Tuning an antibody against a Bacillus helix-turn-helix protein

An exposed isoleucine stands out among the charged side chains of one helix in the target, a helix-turn-helix domain-containing protein from the Bacillus cereus group. The starting antibody Fv binds there in the model, also reaching a neighbouring loop and the acidic tail. Nothing here is measured in a lab: every structure and every effect is a computer prediction.

Target: MSKPVIKLRKVRIEKGFSQNELAKQAEVSQSHISEIESGIKNVGVEVLIKLATVLGVQITDLIGEEEEEEKDDLAE

Starting design: VH: QVQLQESGPGLVAPSQSLSITCTVSGFSLTNYSINWVRQPPGKGLEWLGMISKDGYTSYNSALKSRLSISKDNSKSQVFLKMNSLHTDDTARYYCARFGDYGIHYWGQGTTLTVSS VL: DIVLTQSPASLSASVGETVTITCRASGNIDDALAWYQQKQGKSPQLLVYYASNLADGVPSRFSGSGSGTQYSLKINSLQPDDFGSYYCQHDLDLPFTFGGGTKLEIK

Co-folded model of the target and the binder:
Amino acid sequence: MSKPVIKLRKVRIEKGFSQNELAKQAEVSQSHISEIESGIKNVGVEVLIKLATVLGVQITDLIGEEEEEEKDDLAE
Amino acid sequence: QVQLQESGPGLVAPSQSLSITCTVSGFSLTNYSINWVRQPPGKGLEWLGMISKDGYTSYNSALKSRLSISKDNSKSQVFLKMNSLHTDDTARYYCARFGDYGIHYWGQGTTLTVSS
Amino acid sequence: DIVLTQSPASLSASVGETVTITCRASGNIDDALAWYQQKQGKSPQLLVYYASNLADGVPSRFSGSGSGTQYSLKINSLQPDDFGSYYCQHDLDLPFTFGGGTKLEIK
């Protein structure tokens, strides 16, 4: 199922950030980043903006359902 | 369908260099990161490195002085290069796609034998 | 780098038994742990991601658990098709690392 927080871990790793480095630069706690990445759903817009800004991406890059494309291939 | 296929030289002499190509289909390298993993005969899996969709690379700490990963997005190819080969580098080499749920799609692997 | 230590290195069990494989991380990995199954002569296949989530198509007799530095893969009602090797792997941060593996043999 779609969970936007899975995209945070993928995007962060692909940009070369550790959880701690992202936490420091975005001024959020590392535990908050861990909670977001572990799939906790209610992530505030203010936190998403901070993370997207530090990572140099759009908020829409952190929220997505990439895995649903693979499900569509199995529909028939 | 998502597919990855490795191709390489099969047999290489010690001290030479390795180049293995991962050809992908069913997805774009501009959207997904590719990992390299090897497995010596009868032994476990060893992560070698990753090239991200944007071209960022990271390598196994013990091997990074000998490794280089690059890609050509337009050809759907990722390249693993390893210098100064030893017999200990004999292994099956895999490329695999890193996605939202980890390393989900793997190639079949290609065997490299390093022997005189 | 995070070192993952799996135990046992090998085990034998009968069909119908329950087995547990453990993975210990040298530092906290915040549930960023995956489990892979590799049958003889085949590529690895993802079983569990983020410590406890089953990948699509994985039978419910598989389950992952743990937190912090201690993780486990449990296989209930072992089937003949379950023999092979099992690996843990972390993806908290780069570089990624694999555990040393566990070979599961069916009696």

H: and L: mark the antibody's heavy and light chains, each numbered sequentially; unprefixed residues are the target's. Each step modifies the best design so far, called the incumbent.

1. H:S52H replaces a small CDR-H2 serine that rests against Glu14. Following this change, the complex is predicted to be far less stable. No reliable pose emerges, perhaps because there is too little room beside Glu14 for a ring.

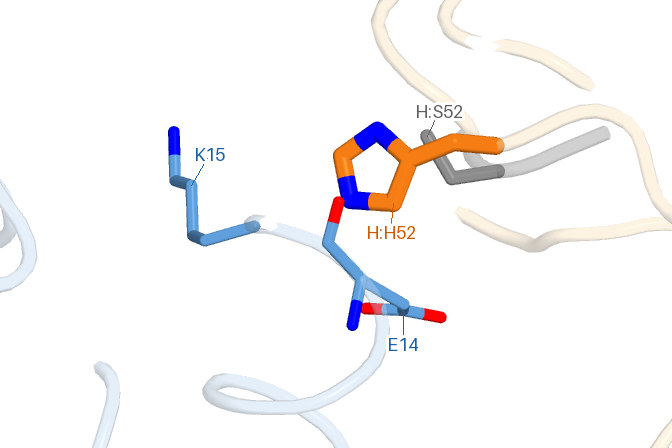
H:S52H near Glu14 and Lys15, overlaid on the earlier pose, with the old side chain gray, the new one orange and target residues blue. Dashes in these pictures mark polar contacts in a single prediction; only those that persist from model to model count as bonds in the text.

2. H:M50V and H:Y101I alter a methionine that grazes Ile13 and a CDR-H3 tyrosine lying against Glu67. Should both be made, recognition of the target is expected to deteriorate sharply. The model finds no convincing pose. Isoleucine offers the acidic tail no polar partner, but either change could be responsible.

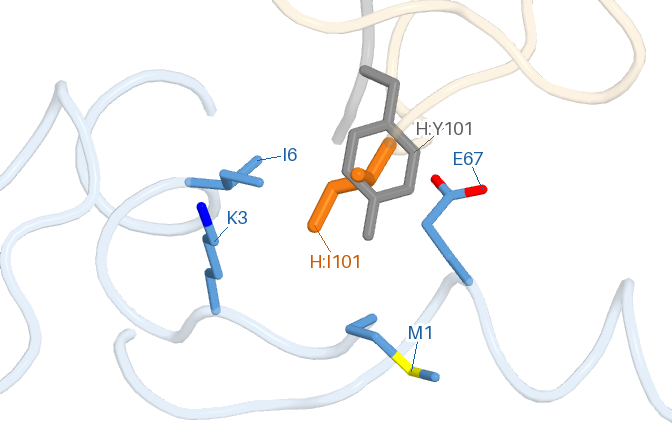
H:Y101I overlaid on the earlier pose, near Ile6 and Glu67.

3. H:Y101R replaces the same tyrosine on Glu67, while L:D31N alters a CDR-L1 aspartate with no steady contact. The variant is predicted to bind more tightly than the incumbent and takes its place. H:Arg101 forms a salt bridge with Glu69 and a hydrogen bond to the Glu67 backbone, and L:Asn31 brushes Arg9. A positive charge plausibly suits this run of glutamates, though the two changes are not tested separately.

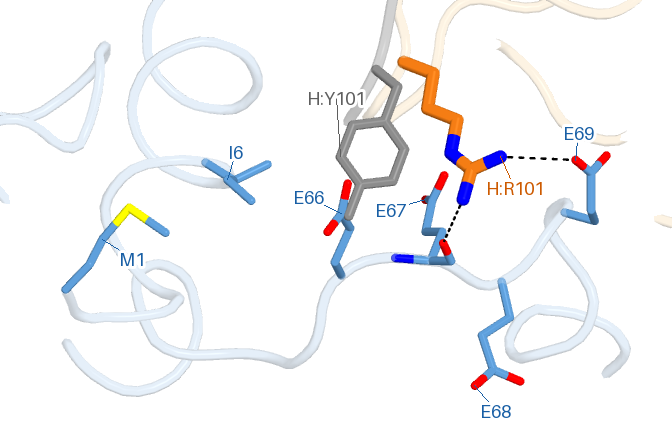
H:Y101R beside Glu66, Glu67, Glu68 and Glu69.

4. L:D91F and L:D93S remove two CDR-L3 aspartates. L:Asp91 skims Arg9 and Ile13; L:Asp93 pairs with Arg12, rests on Ser18 and hydrogen-bonds to the Gln19 backbone. Computed against the incumbent, the outcome is strongly negative for binding. No dependable pose remains. Serine cannot keep the Arg12 salt bridge, and phenylalanine may crowd the helix.

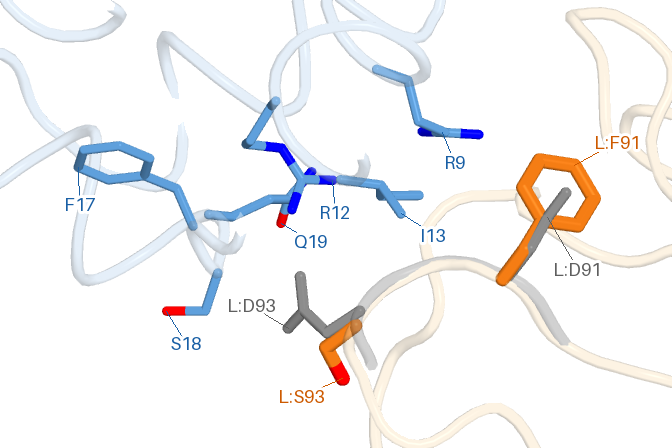
L:D93S and L:D91F overlaid on the earlier pose, near Arg9, Arg12, Ile13 and Gln19.

5. H:Y32L replaces a CDR-H1 tyrosine hydrogen-bonded to Glu67, and H:D54E lengthens the CDR-H2 aspartate paired with Lys15. The variant is predicted to bind worse. H:Glu54 keeps the salt bridge, whereas H:Leu32 only brushes Lys10. The missing tyrosine hydroxyl is the likelier cost, although a bond from L:Asp30 to Gln19 also disappears.

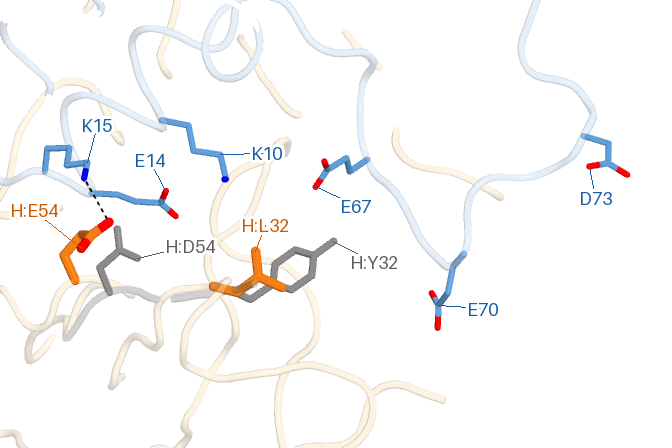
H:D54E and H:Y32L with Lys10, Glu14, Lys15 and Glu67.

6. L:Y50R alters a CDR-L2 tyrosine at the fringe of Arg9, and L:L94A trims a CDR-L3 leucine packed against Ile13. Versus the incumbent, this is predicted to be the weaker binder. L:Arg50 gains a salt bridge with Glu66, but L:Ala94 loses hold of Ile13 and H:Ser33 loses its hydrogen bond to Glu14. A new charge pair apparently fails to compensate for looser packing on the helix.

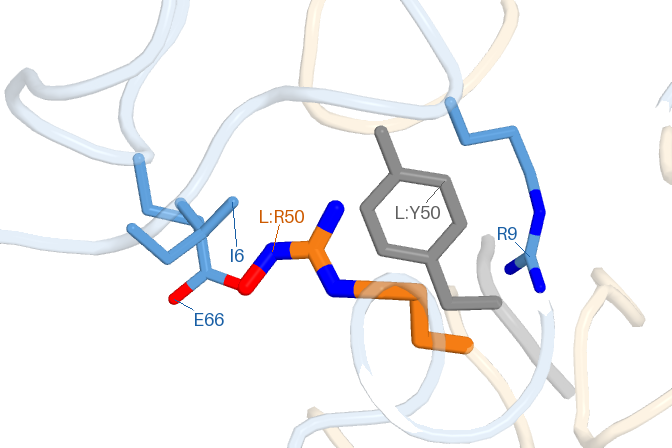
L:Y50R with Ile6, Arg9 and Glu66.

7. H:F98M replaces the CDR-H3 ring spanning Lys10, Ile13 and Glu14, while L:L94G removes the leucine side chain on Ile13. Following these changes, the modelled complex is much less stable. Neither new residue holds a contact, and the H:Asp100 salt bridge with Lys7 goes too. Giving up two hydrophobic contacts around Ile13 probably undermines the centre of the interface.

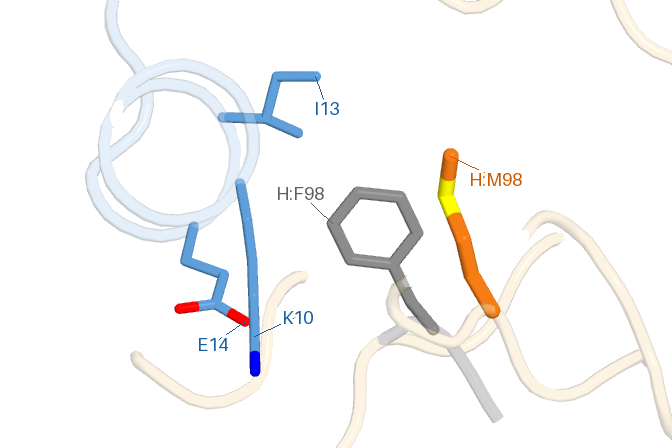
H:F98M with Lys10, Ile13 and Glu14.

8. H:T57K alters a CDR-H2 threonine with no steady contact, and H:F98Y adds a hydroxyl to the ring on Lys10, Ile13 and Glu14. Should both be made, recognition is predicted to improve, so this becomes the incumbent. H:Lys57 stays clear of the target and H:Tyr98 packs against Glu14. Tyrosine preserves the aromatic shape, but the contacts do not explain the gain or assign it to either change.

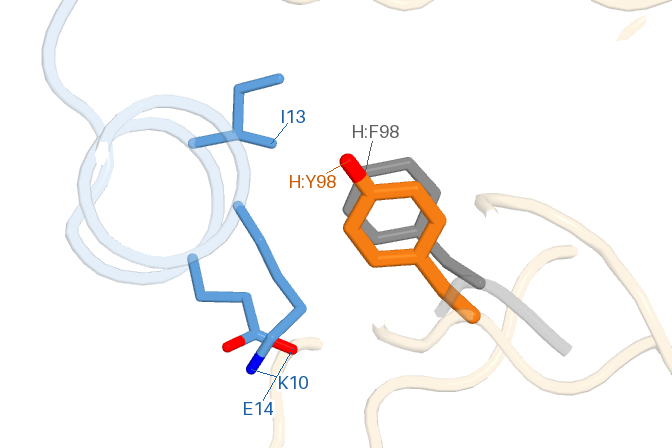
H:F98Y with Lys10, Ile13 and Glu14.

9. H:Y56F removes the hydroxyl from a CDR-H2 ring lying on Gly16. H:D100Y replaces the CDR-H3 aspartate that pairs with Lys7 and Lys10 and bonds to the Glu67 backbone. The modelled complex binds less tightly than the incumbent. The pose shifts, with H:Phe56 still on Gly16 and H:Tyr100 leaning on Lys7 and Glu66. Both lysine salt bridges are gone, which probably outweighs the new packing.

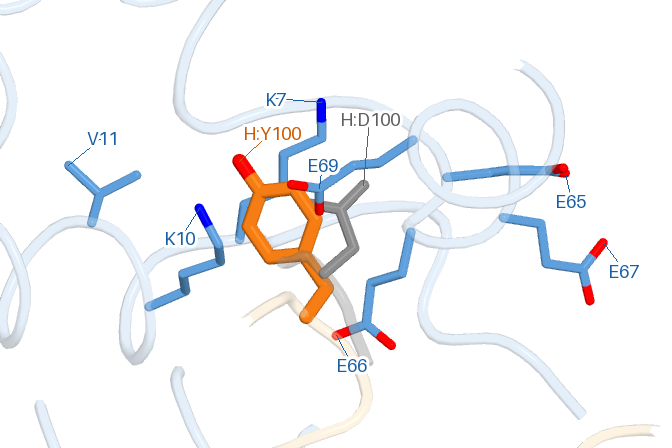
H:D100Y with Lys7, Lys10, Glu66, Glu67 and Glu69.

10. H:D54S removes the charge paired with Lys15, and H:H104D alters a CDR-H3 histidine resting on Glu69. The computed outcome against the incumbent is negative for binding. In a shifted pose, H:Ser54 only grazes Glu14 and H:Asp104 has no steady partner. The lost salt bridge and repulsion from the acidic tail could both contribute.

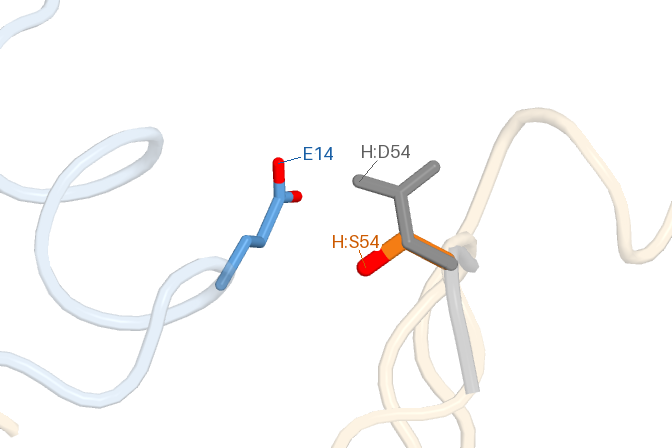
H:D54S near Glu14, with the old binder overlaid on the new pose.

11. H:H104R replaces the histidine on Glu69, and L:Y49E alters a framework tyrosine that skims Glu66. The variant is predicted to bind much worse. Neither new side chain settles on the target, and H:Ser33 and H:Tyr98 lose their contacts with Glu14. L:Glu49 may repel the tail, while H:Arg104 shows that a nearby opposite charge does not guarantee a salt bridge.

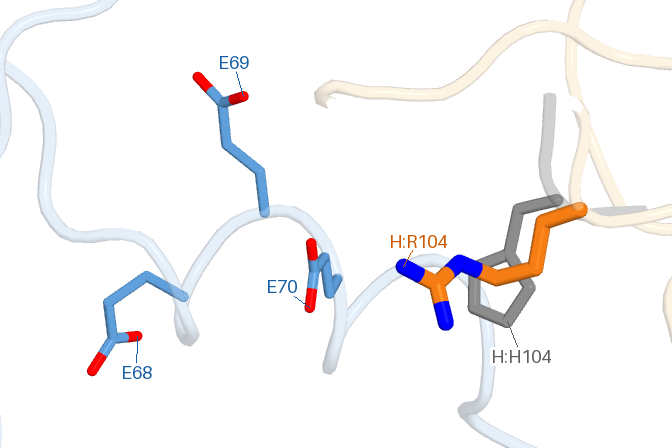
H:H104R near Glu68, Glu69 and Glu70.

12. H:Y98D replaces the ring on Glu14, and L:D91E lengthens the aspartate that skims Arg9 and Ile13. Versus the incumbent, the variant is the weaker binder in the prediction. Both new acids form salt bridges with Lys10, but the pose moves, bringing H:Asp54 close to the like-charged Glu14 and breaking the H:Ser33 hydrogen bond. Charge pairing seems a poor substitute for an aromatic ring here.

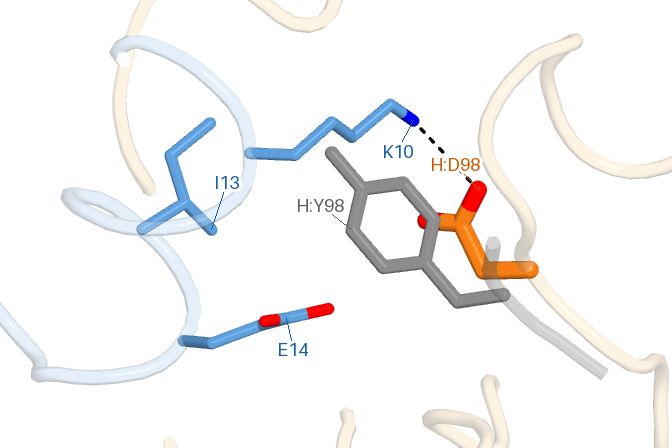
H:Y98D with Lys10, Ile13 and Glu14.

13. L:D30G removes a CDR-L1 side chain from a residue that hydrogen-bonds to Gln19 and Ser34 and has a backbone bond to Arg9. Following this change, the complex is predicted to be more stable, and the variant becomes the incumbent. L:Gly30 merely brushes Ser38, yet H:Met50 and H:Tyr98 now pack against Ile13, and H:Gln1 reaches Asp72. This lone change gives up hydrogen bonds, perhaps letting the antibody settle more closely on the helix.

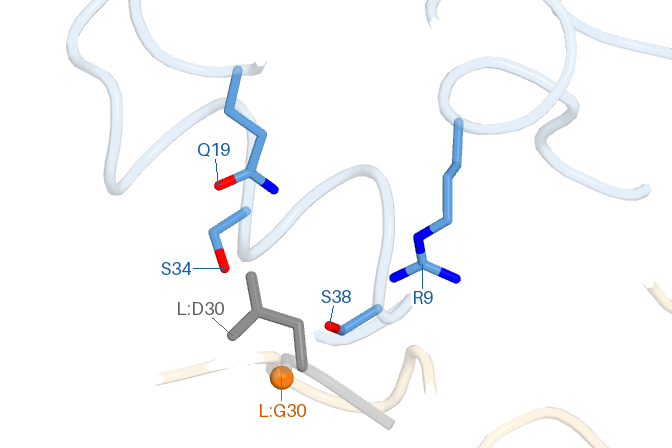
L:D30G with Arg9, Gln19, Ser34 and Ser38.

14. H:Y56F again alters the ring on Gly16, now with H:H104V at a histidine that only grazes Glu69. Should both be made, predicted recognition continues essentially unaltered, and the incumbent stays. Both new residues keep the old contacts. The H:Tyr56 hydroxyl looks dispensable, which points to H:D100Y as the cost in step 9.

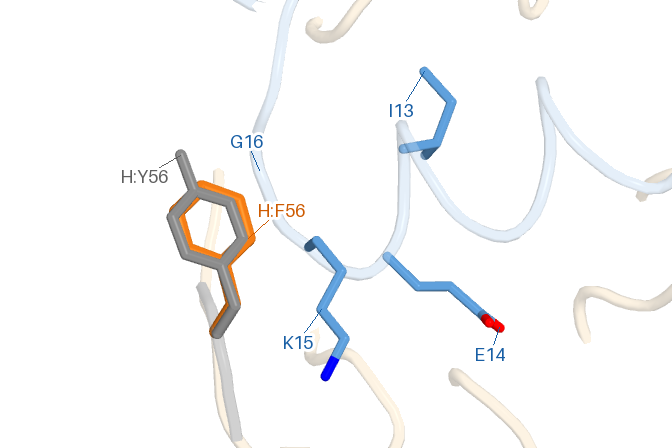
H:Y56F with Ile13, Glu14, Lys15 and Gly16.

15. L:Y49R alters the tyrosine skimming Glu66, and L:L92F enlarges a CDR-L3 leucine that rests on Gln19 and bonds to Arg12 through its backbone. The modelled complex binds less tightly than the incumbent. L:Arg49 finds no partner, while L:Phe92 keeps the backbone bond but packs on Arg9 instead. The pose shifts and H:Tyr32 loses Glu67, possibly because the larger ring tilts the antibody.

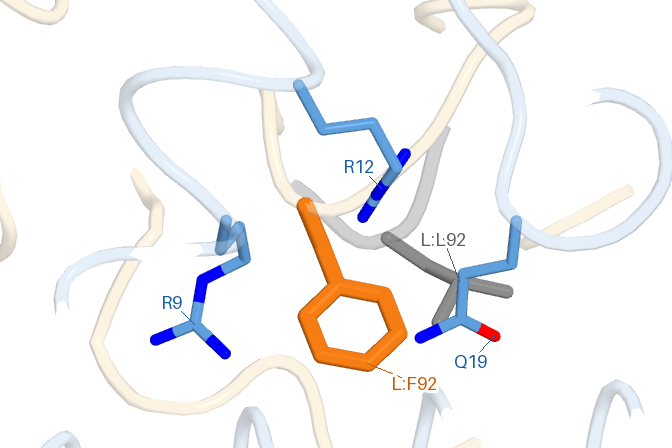
L:L92F with Arg9, Arg12 and Gln19.

The best design overall comes from step 13 and carries H:T57K, H:F98Y, H:Y101R, L:D30G and L:D31N. It is predicted to bind far better than the starting design, with a confidently modelled interface.

Final design: VH: QVQLQESGPGLVAPSQSLSITCTVSGFSLTNYSINWVRQPPGKGLEWLGMISKDGYKSYNSALKSRLSISKDNSKSQVFLKMNSLHTDDTARYYCARYGDRGIHYWGQGTTLTVSS VL: DIVLTQSPASLSASVGETVTITCRASGNIGNALAWYQQKQGKSPQLLVYYASNLADGVPSRFSGSGSGTQYSLKINSLQPDDFGSYYCQHDLDLPFTFGGGTKLEIK

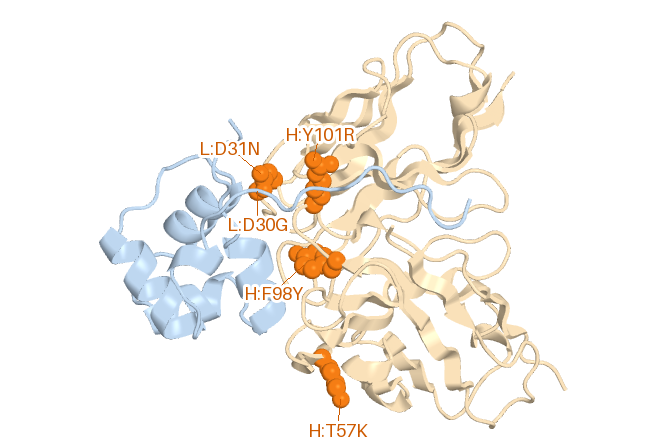
The final complex, with the target pale blue, the antibody pale orange and side chains that differ from the start as orange spheres.

The predictions favor a hydrophobic centre around Ile13, made of H:Met50, L:Leu94, L:Phe96 and an aromatic ring at H:98 that also covers Lys10 and Glu14. Beside it, small serines at H:33 and H:52 hydrogen-bond to Glu14, and either tyrosine or phenylalanine at H:56 lies on Gly16.

Around that centre, they favor acids facing the target's basic residues: H:Asp100 for Lys7 and Lys10, H:Asp54 for Lys15, and L:Asp93 for Arg12. The acidic tail suits arginines and hydrogen-bond donors, with H:Arg97 on Glu69, H:Arg101 now on Glu66, and H:Tyr32 on Glu67. In CDR-L1, glycine is preferred to aspartate at L:30, next to L:Asn31, which bonds to Arg9 and Ser38.

They argue against bulk at H:52 and, less firmly because those changes came in pairs, against shrinking L:Leu94, dropping the ring at H:98, removing the paired aspartates or placing a charge at L:49 or H:104. Extra salt bridges are not worth having in these models if they come with a looser grip on Ile13 and Glu14.